The starting design was a nanobody set against the strands and nearby loops of a Cyanovirin-N domain-containing protein from Pezizomycotina.

Target: MSFHESAVHGSIRLEGPFLHALLRDAHGHERPAHIDLNHFIGNINGHFQWGGHNFFESARGVHFDIEGGAHVPVVRGELRDEHGNWHVRDINLAERLFNIDGHFEFR

Starting nanobody: QLQLVESGGGLVQAGGSLRLSCTASGSYSLIGWFRQGPGKEREFVAVIFAGSSITYYVDSVKGRFTISRDNAKNTLYLQMNSLKSEDTAVYYCAATRGSTFRGDYWGKGTRVTVSS

Backbone model:
């Protein structure tokens, strides 16, 4: 189960490349947590890339929202390609980011 | 080792105010206040992340308590206003150098008693 389903409602916030939340641990207690998305997400020629790094260095207008009827946790922004052109992109954090006992884990 | 020293606890009437202080001897990734009331489990009260303006509060104190930091003194504050009897607890300053709070470093605690 992805992190947003066991986070305190409305607590997930993005500041720069850092994602912050109150995550519920295995006993239901709220745990303040953060993760630096630059360690796990890159920008390859204007596309978000899981397993890369430092996407934020070539991104602008980056923000977080819960989107769609499925309530998925999306980071959206513009990524610069190899030619200097900016493209509107998104990445679904639920694909690889989990809440494990009150902390973020990339899997 | 990171050491945390709290002060400022005491007896106060309901509706009153109190300010807690916590001086840290070193660096941390996040720091905050936890409390344990009589017969209750320890609960998160307020936290602040190092290098960020992001703070979190437990719902029961939101709008009444304010966490702040003086970086020059490496000191954390908790301003507690509109105190209620249910705020009676031992308040602990706690910090971690990790990415999530797991109680790595704790102060000895300071007692706050709110009389009706």

All structures here were predicted by computer, and outcomes were calculated from their interfaces rather than measured. Numbering runs sequentially along each chain, without an antibody scheme.

The binder's Leu30, Phe44, Val47, Phe49 and Phe101 gathered around target Pro32, while its Ser99 and Phe101 paired backbone to backbone with target His34 and Pro32. Binder Tyr56 lay against target Ser11, His20, Ala21 and Leu22. Each variant was built on the best design so far, called the template.

The first variant, with valine in place of Ser52 and leucine in place of Arg102, ranked worse. The original residues had hydrogen-bonded to target Glu15 and His103, respectively, which hydrocarbon side chains cannot do. That loss may have mattered, though the variant could not be placed reliably.

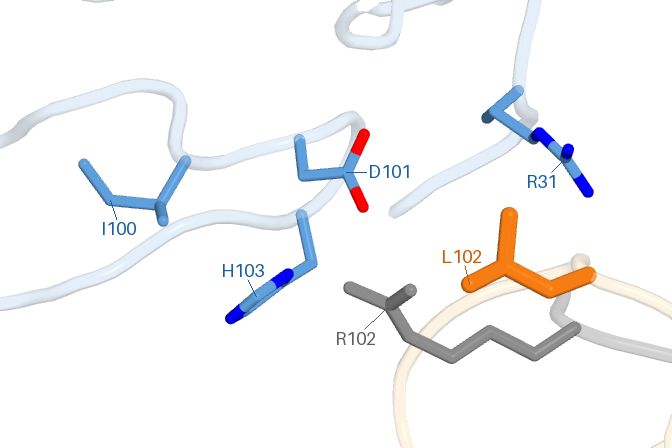
Leucine (orange) in place of Arg102 (gray) is overlaid on the template's pose near target Arg31, Asp101 and His103 (blue). The close-ups each come from a single predicted structure, whose polar contacts are dashed; only those that persist from model to model count as bonds in the text.

Serine in place of Phe49 with tyrosine in place of Ser52 was predicted to be deleterious. Phe49 had spanned target His20, Pro32, Ala33 and His34, a surface probably too broad for serine to cover. No dependable pose emerged.

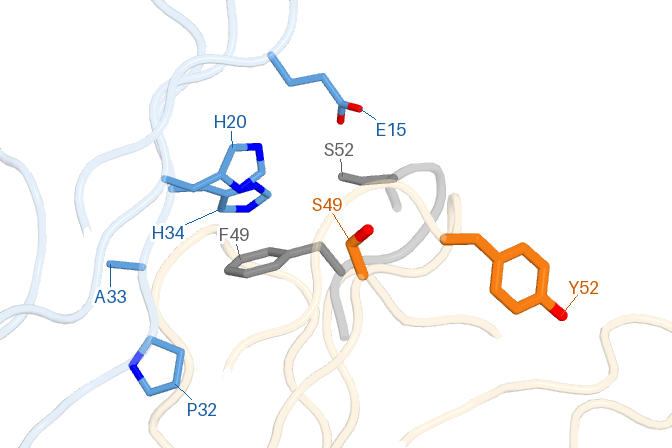
Serine and tyrosine in place of Phe49 and Ser52 are overlaid on the template's pose near target Glu15, His20 and Pro32.

With isoleucine in place of Gly51 and threonine in place of Ser99, the design ranked far better. Ile51 reached target Phe18, where glycine had made no lasting contact. Thr99 kept the backbone bond to target His34 and also nestled against that residue, while binder Ser52 switched its hydrogen bond from target Glu15 to His20. Added nonpolar contact at either site could explain the gain, and both substitutions entered the template.

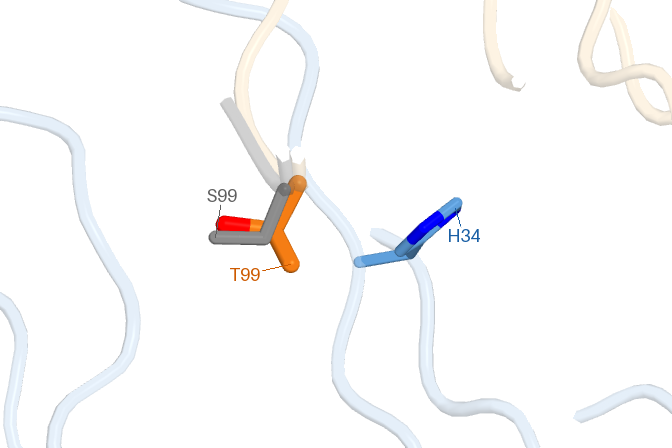
Threonine in place of Ser99 is shown beside target His34.

Isoleucine in place of Leu30 and tyrosine in place of Arg102 made binding more likely, by the model. Ile30 only grazed target Pro32. Tyr102 gave up arginine's hydrogen bond to target His103, but lay against target Arg31 and His103 and bonded to the backbone of target Asp101. Binder Thr100 also gained contact with that arginine, beside which a neutral ring may sit more comfortably than another positive charge. Both substitutions were kept.

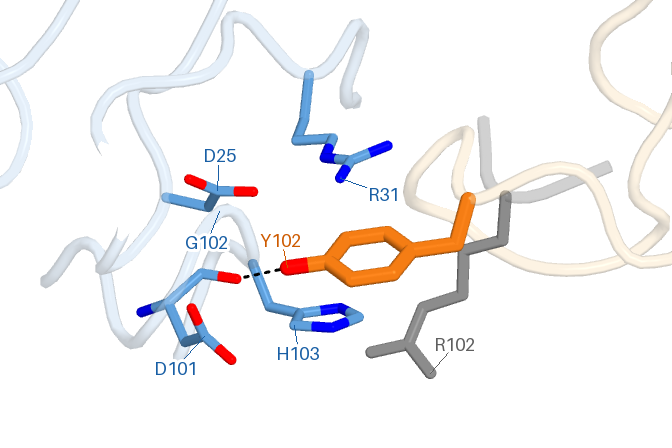
Tyrosine in place of Arg102 is shown among target Asp25, Arg31, Asp101 and His103.

Threonine in place of Phe49, paired with leucine in place of Gly98, ranked far worse. The pose was uncertain, but threonine would offer much less surface than the ring, and leucine might crowd a spot where glycine had just brushed target His34.

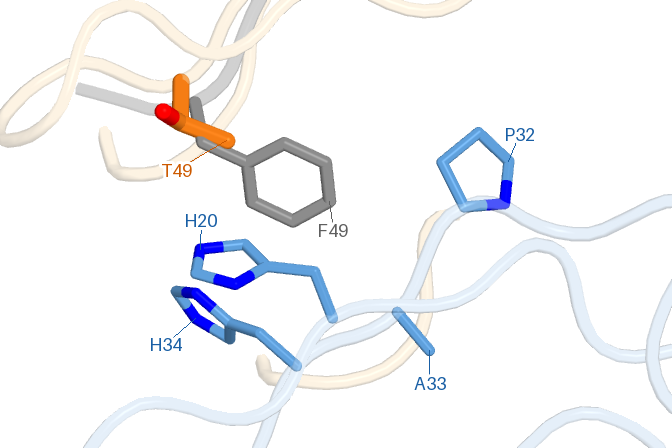
Threonine in place of Phe49 is overlaid on the template's pose near target His20, Pro32 and His34.

Tyrosines in place of both Val47 and Phe49 were predicted to be strongly deleterious. Both original residues had rested on target Pro32, where extra bulk and hydroxyl groups may be hard to accommodate. The model found no convincing arrangement.

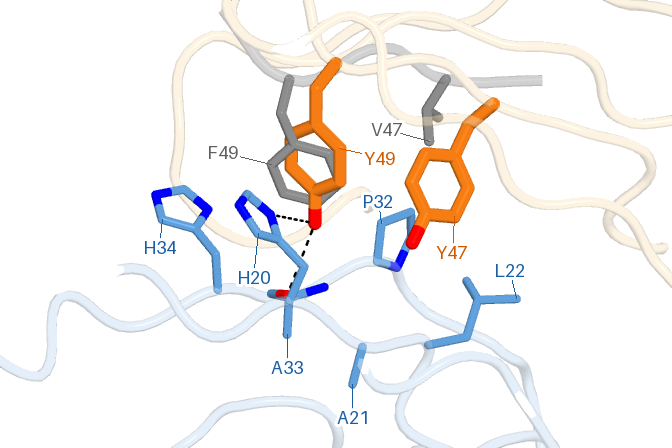
Tyrosines in place of Val47 and Phe49 appear with target His20, Leu22 and Pro32.

A variant carrying tyrosine in place of Phe101 and phenylalanine in place of Tyr102 was far less likely to bind, by the model. It added a hydroxyl to the residue lying on target Pro32 and removed the one able to bond to target Asp101. Without a trustworthy pose, either remained a possible cause.

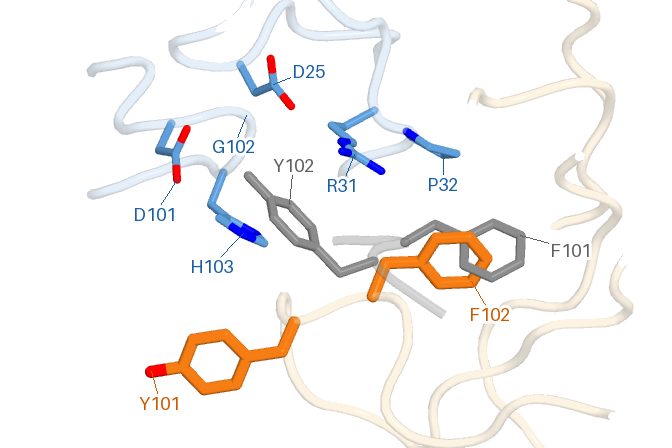
Tyrosine and phenylalanine in place of Phe101 and Tyr102 appear with target Arg31, Pro32 and Asp101.

Valines in place of Ile51 and Thr100 ranked far worse. Val51 still met target Phe18. Val100, however, lost threonine's hydrogen bonds to target His103 and the Gly102 backbone, along with its contacts to target Arg31 and Ala33. Because valine resembles threonine in shape, the missing hydroxyl was a plausible cause.

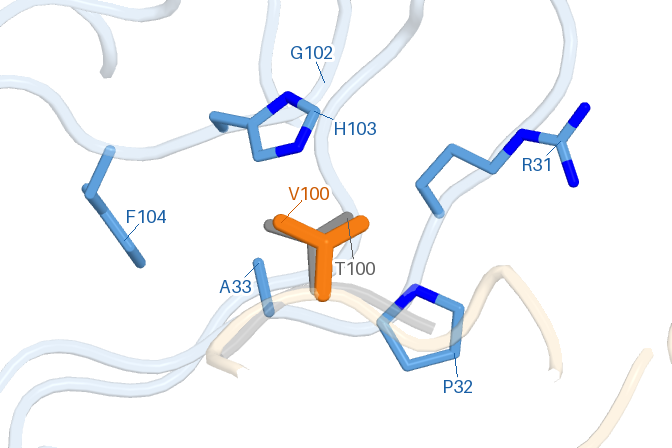
Valine in place of Thr100 is shown near target Arg31, Ala33, Gly102 and His103.

The prediction for arginine in place of Ser52 and leucine in place of Tyr56 was strongly deleterious. Arg52 touched target Glu15 and Phe18 but lacked serine's bond to target His20. Leu56 retained contact with target Ala21 and Leu22 while losing tyrosine's bonds to the target backbone at Ser11, His20 and Ala21. A new bond from binder Tyr102 to target His103 apparently could not compensate.

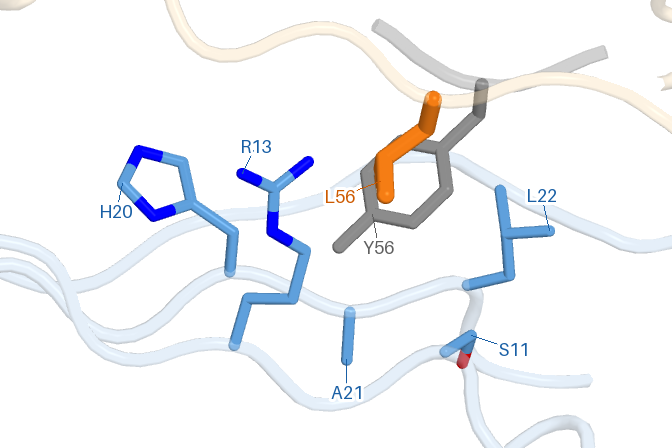
Leucine in place of Tyr56 is shown near target Ser11, His20, Ala21 and Leu22.

Glutamine in place of Ile30 and proline in place of Thr99 left the design far less likely to bind, by the model. Gln30, like isoleucine, only skimmed target Pro32. Pro99 kept the backbone bond to target His34, presumably through its carbonyl, but no longer nestled against it. That loss or proline's rigidity may have hurt, although binder Tyr102 gained a bond to target His103.

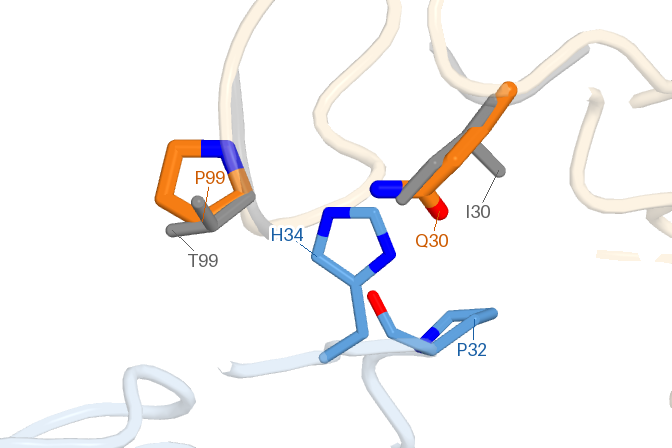
Glutamine and proline in place of Ile30 and Thr99 appear with target Pro32 and His34.

Putting leucines in place of Val47 and Phe49 gave a far worse ranking. No reliable pose was found even though both positions stayed hydrophobic, suggesting that the surface around target Pro32 demanded particular shapes.

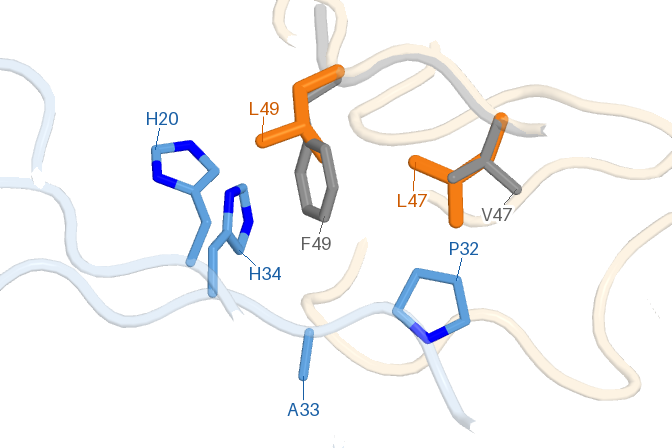
Leucines in place of Val47 and Phe49 are overlaid on the template's pose near target His20, Pro32 and His34.

Arginine in place of Ser52, this time with valine in place of Tyr56, was predicted to be highly deleterious. Both original residues had hydrogen-bonded to target His20, and valine probably could not match tyrosine's reach. The binder's placement became uncertain.

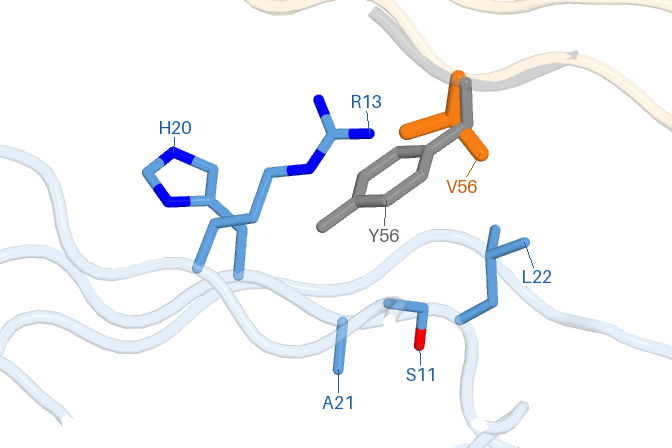
Valine in place of Tyr56 is overlaid on the template's pose near target Ser11, His20 and Leu22.

By the model, binding was far less likely with aspartate in place of Val47 and asparagine in place of Thr100. The pose was unresolved, but aspartate would bring charge against nonpolar target Pro32, and asparagine might miss threonine's bonds to target Gly102 and His103.

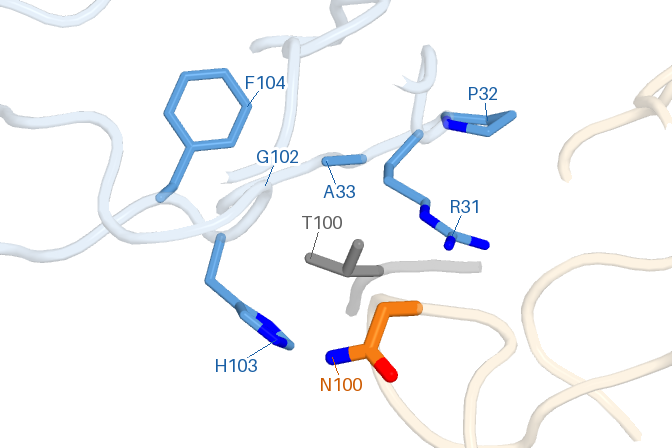
Asparagine in place of Thr100 is overlaid on the template's pose near target Arg31, Gly102 and His103.

Tryptophan in place of Tyr56 plus phenylalanine in place of Thr100 ranked far worse. Each traded a hydroxyl-bearing residue bonded to the target backbone for something bulkier. Crowding and lost bonds were both possible, with no firm pose to distinguish them.

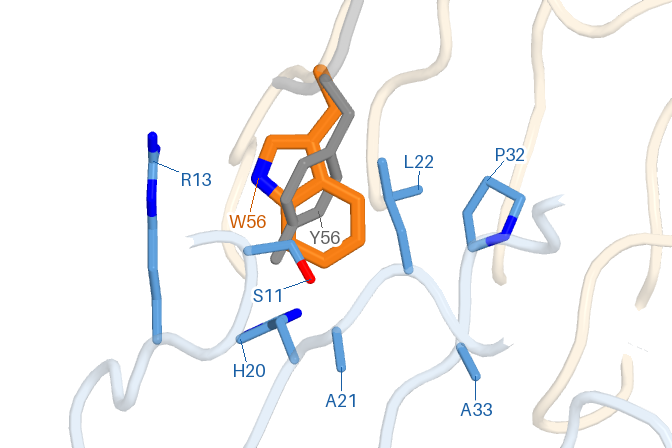
Tryptophan in place of Tyr56 is shown near target Ser11, His20, Ala21 and Leu22.

Methionine in place of Ile30 and proline in place of Gly103 were predicted to be beneficial. The longer, flexible Met30 restored close contact with target Pro32. Pro103, like glycine, made no steady target contact, but may have stiffened its loop. Binder Tyr102 gained a hydrogen bond to target Asp25 and binder Thr100 settled against target Gly102, while binder Phe44 lost touch with target Leu22. The pair joined the template.

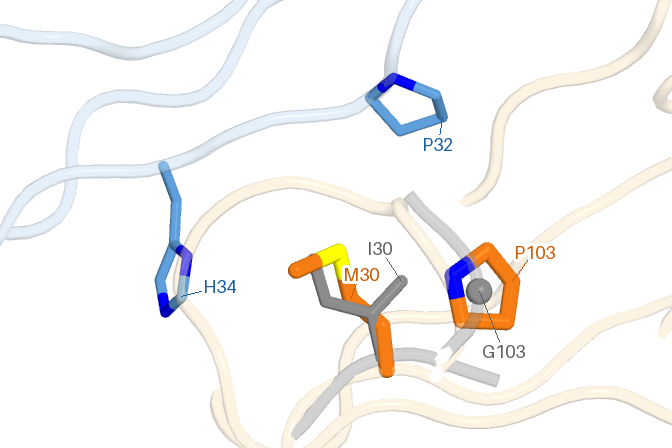
Methionine and proline in place of Ile30 and Gly103 appear with target Pro32 and His34.

With valine in place of Ile51 and methionine in place of Phe101, the design ranked far worse. Val51 scarcely reached target Phe18. Met101 met target Ala33, His34 and His103 instead of Pro32, and the backbone bonds from binder positions 99 and 101 disappeared. Binder Asp59 also came near the like-charged target Glu30, suggesting a wider shift in the pose.

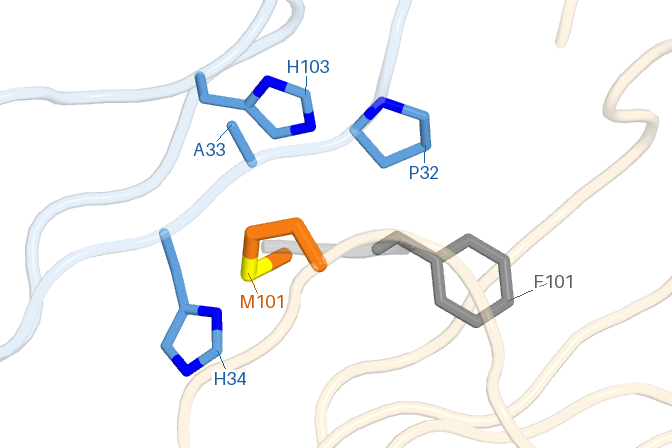
Methionine in place of Phe101 appears near target Pro32, Ala33, His34 and His103, with the template overlaid on the new pose.

Valines in place of Ile51 and Ile54 were predicted to be roughly neutral, and the template stayed unchanged. Val51 still met target Phe18, while Val54 kept target His20 and exchanged target Arg13 for Glu15. Binder Met30 lost its contact with target Pro32. This tolerance suggested that the earlier Val51 variants suffered mainly from their other substitutions.

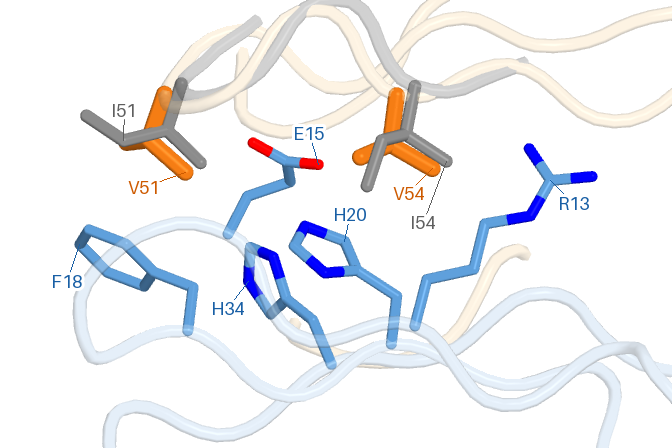
Valines in place of Ile51 and Ile54 appear with target Arg13, Glu15, Phe18 and His20.

The best design overall carried Met30, Ile51, Thr99, Tyr102 and Pro103. It ranked far better than the start, and its interface was predicted with confidence.

Final nanobody: QLQLVESGGGLVQAGGSLRLSCTASGSYSMIGWFRQGPGKEREFVAVIFAISSITYYVDSVKGRFTISRDNAKNTLYLQMNSLKSEDTAVYYCAATRGTTFYPDYWGKGTRVTVSS

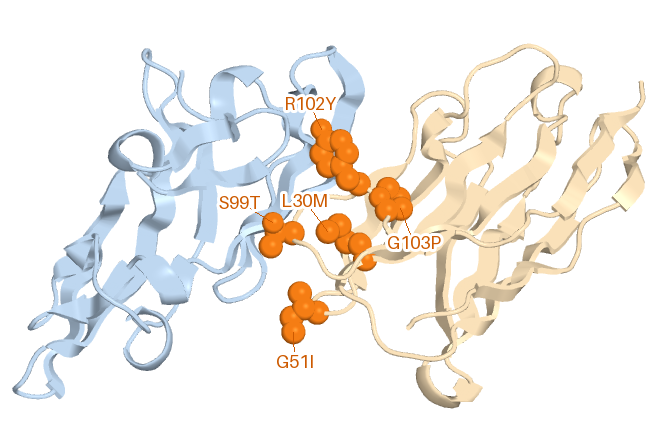
The final complex shows the target in pale blue and the binder in pale orange, with side chains that differ from the start as orange spheres.

For this target, the predictions favored a closely fitted hydrophobic cluster around its Pro32, built from binder Met30, Phe44, Val47, Phe49 and Phe101, with backbone pairing from binder positions 99 and 101. They also favored a branched nonpolar side chain at binder position 51 against target Phe18, and threonine at 99 against target His34.

Around that cluster, the preferred side chains carried hydroxyls: binder Ser52 for target His20, binder Tyr56 for the target backbone at Ser11 and Ala21, and binder Thr100 and Tyr102 for the target's Asp101 to His103 stretch. Since substitutions came in pairs, these individual preferences remain inferences. The predictions argued against replacing binder Phe49 or Phe101, adding bulk or charge at binder position 47, putting proline at 99, or trading those hydroxyl-bearing residues for purely nonpolar ones.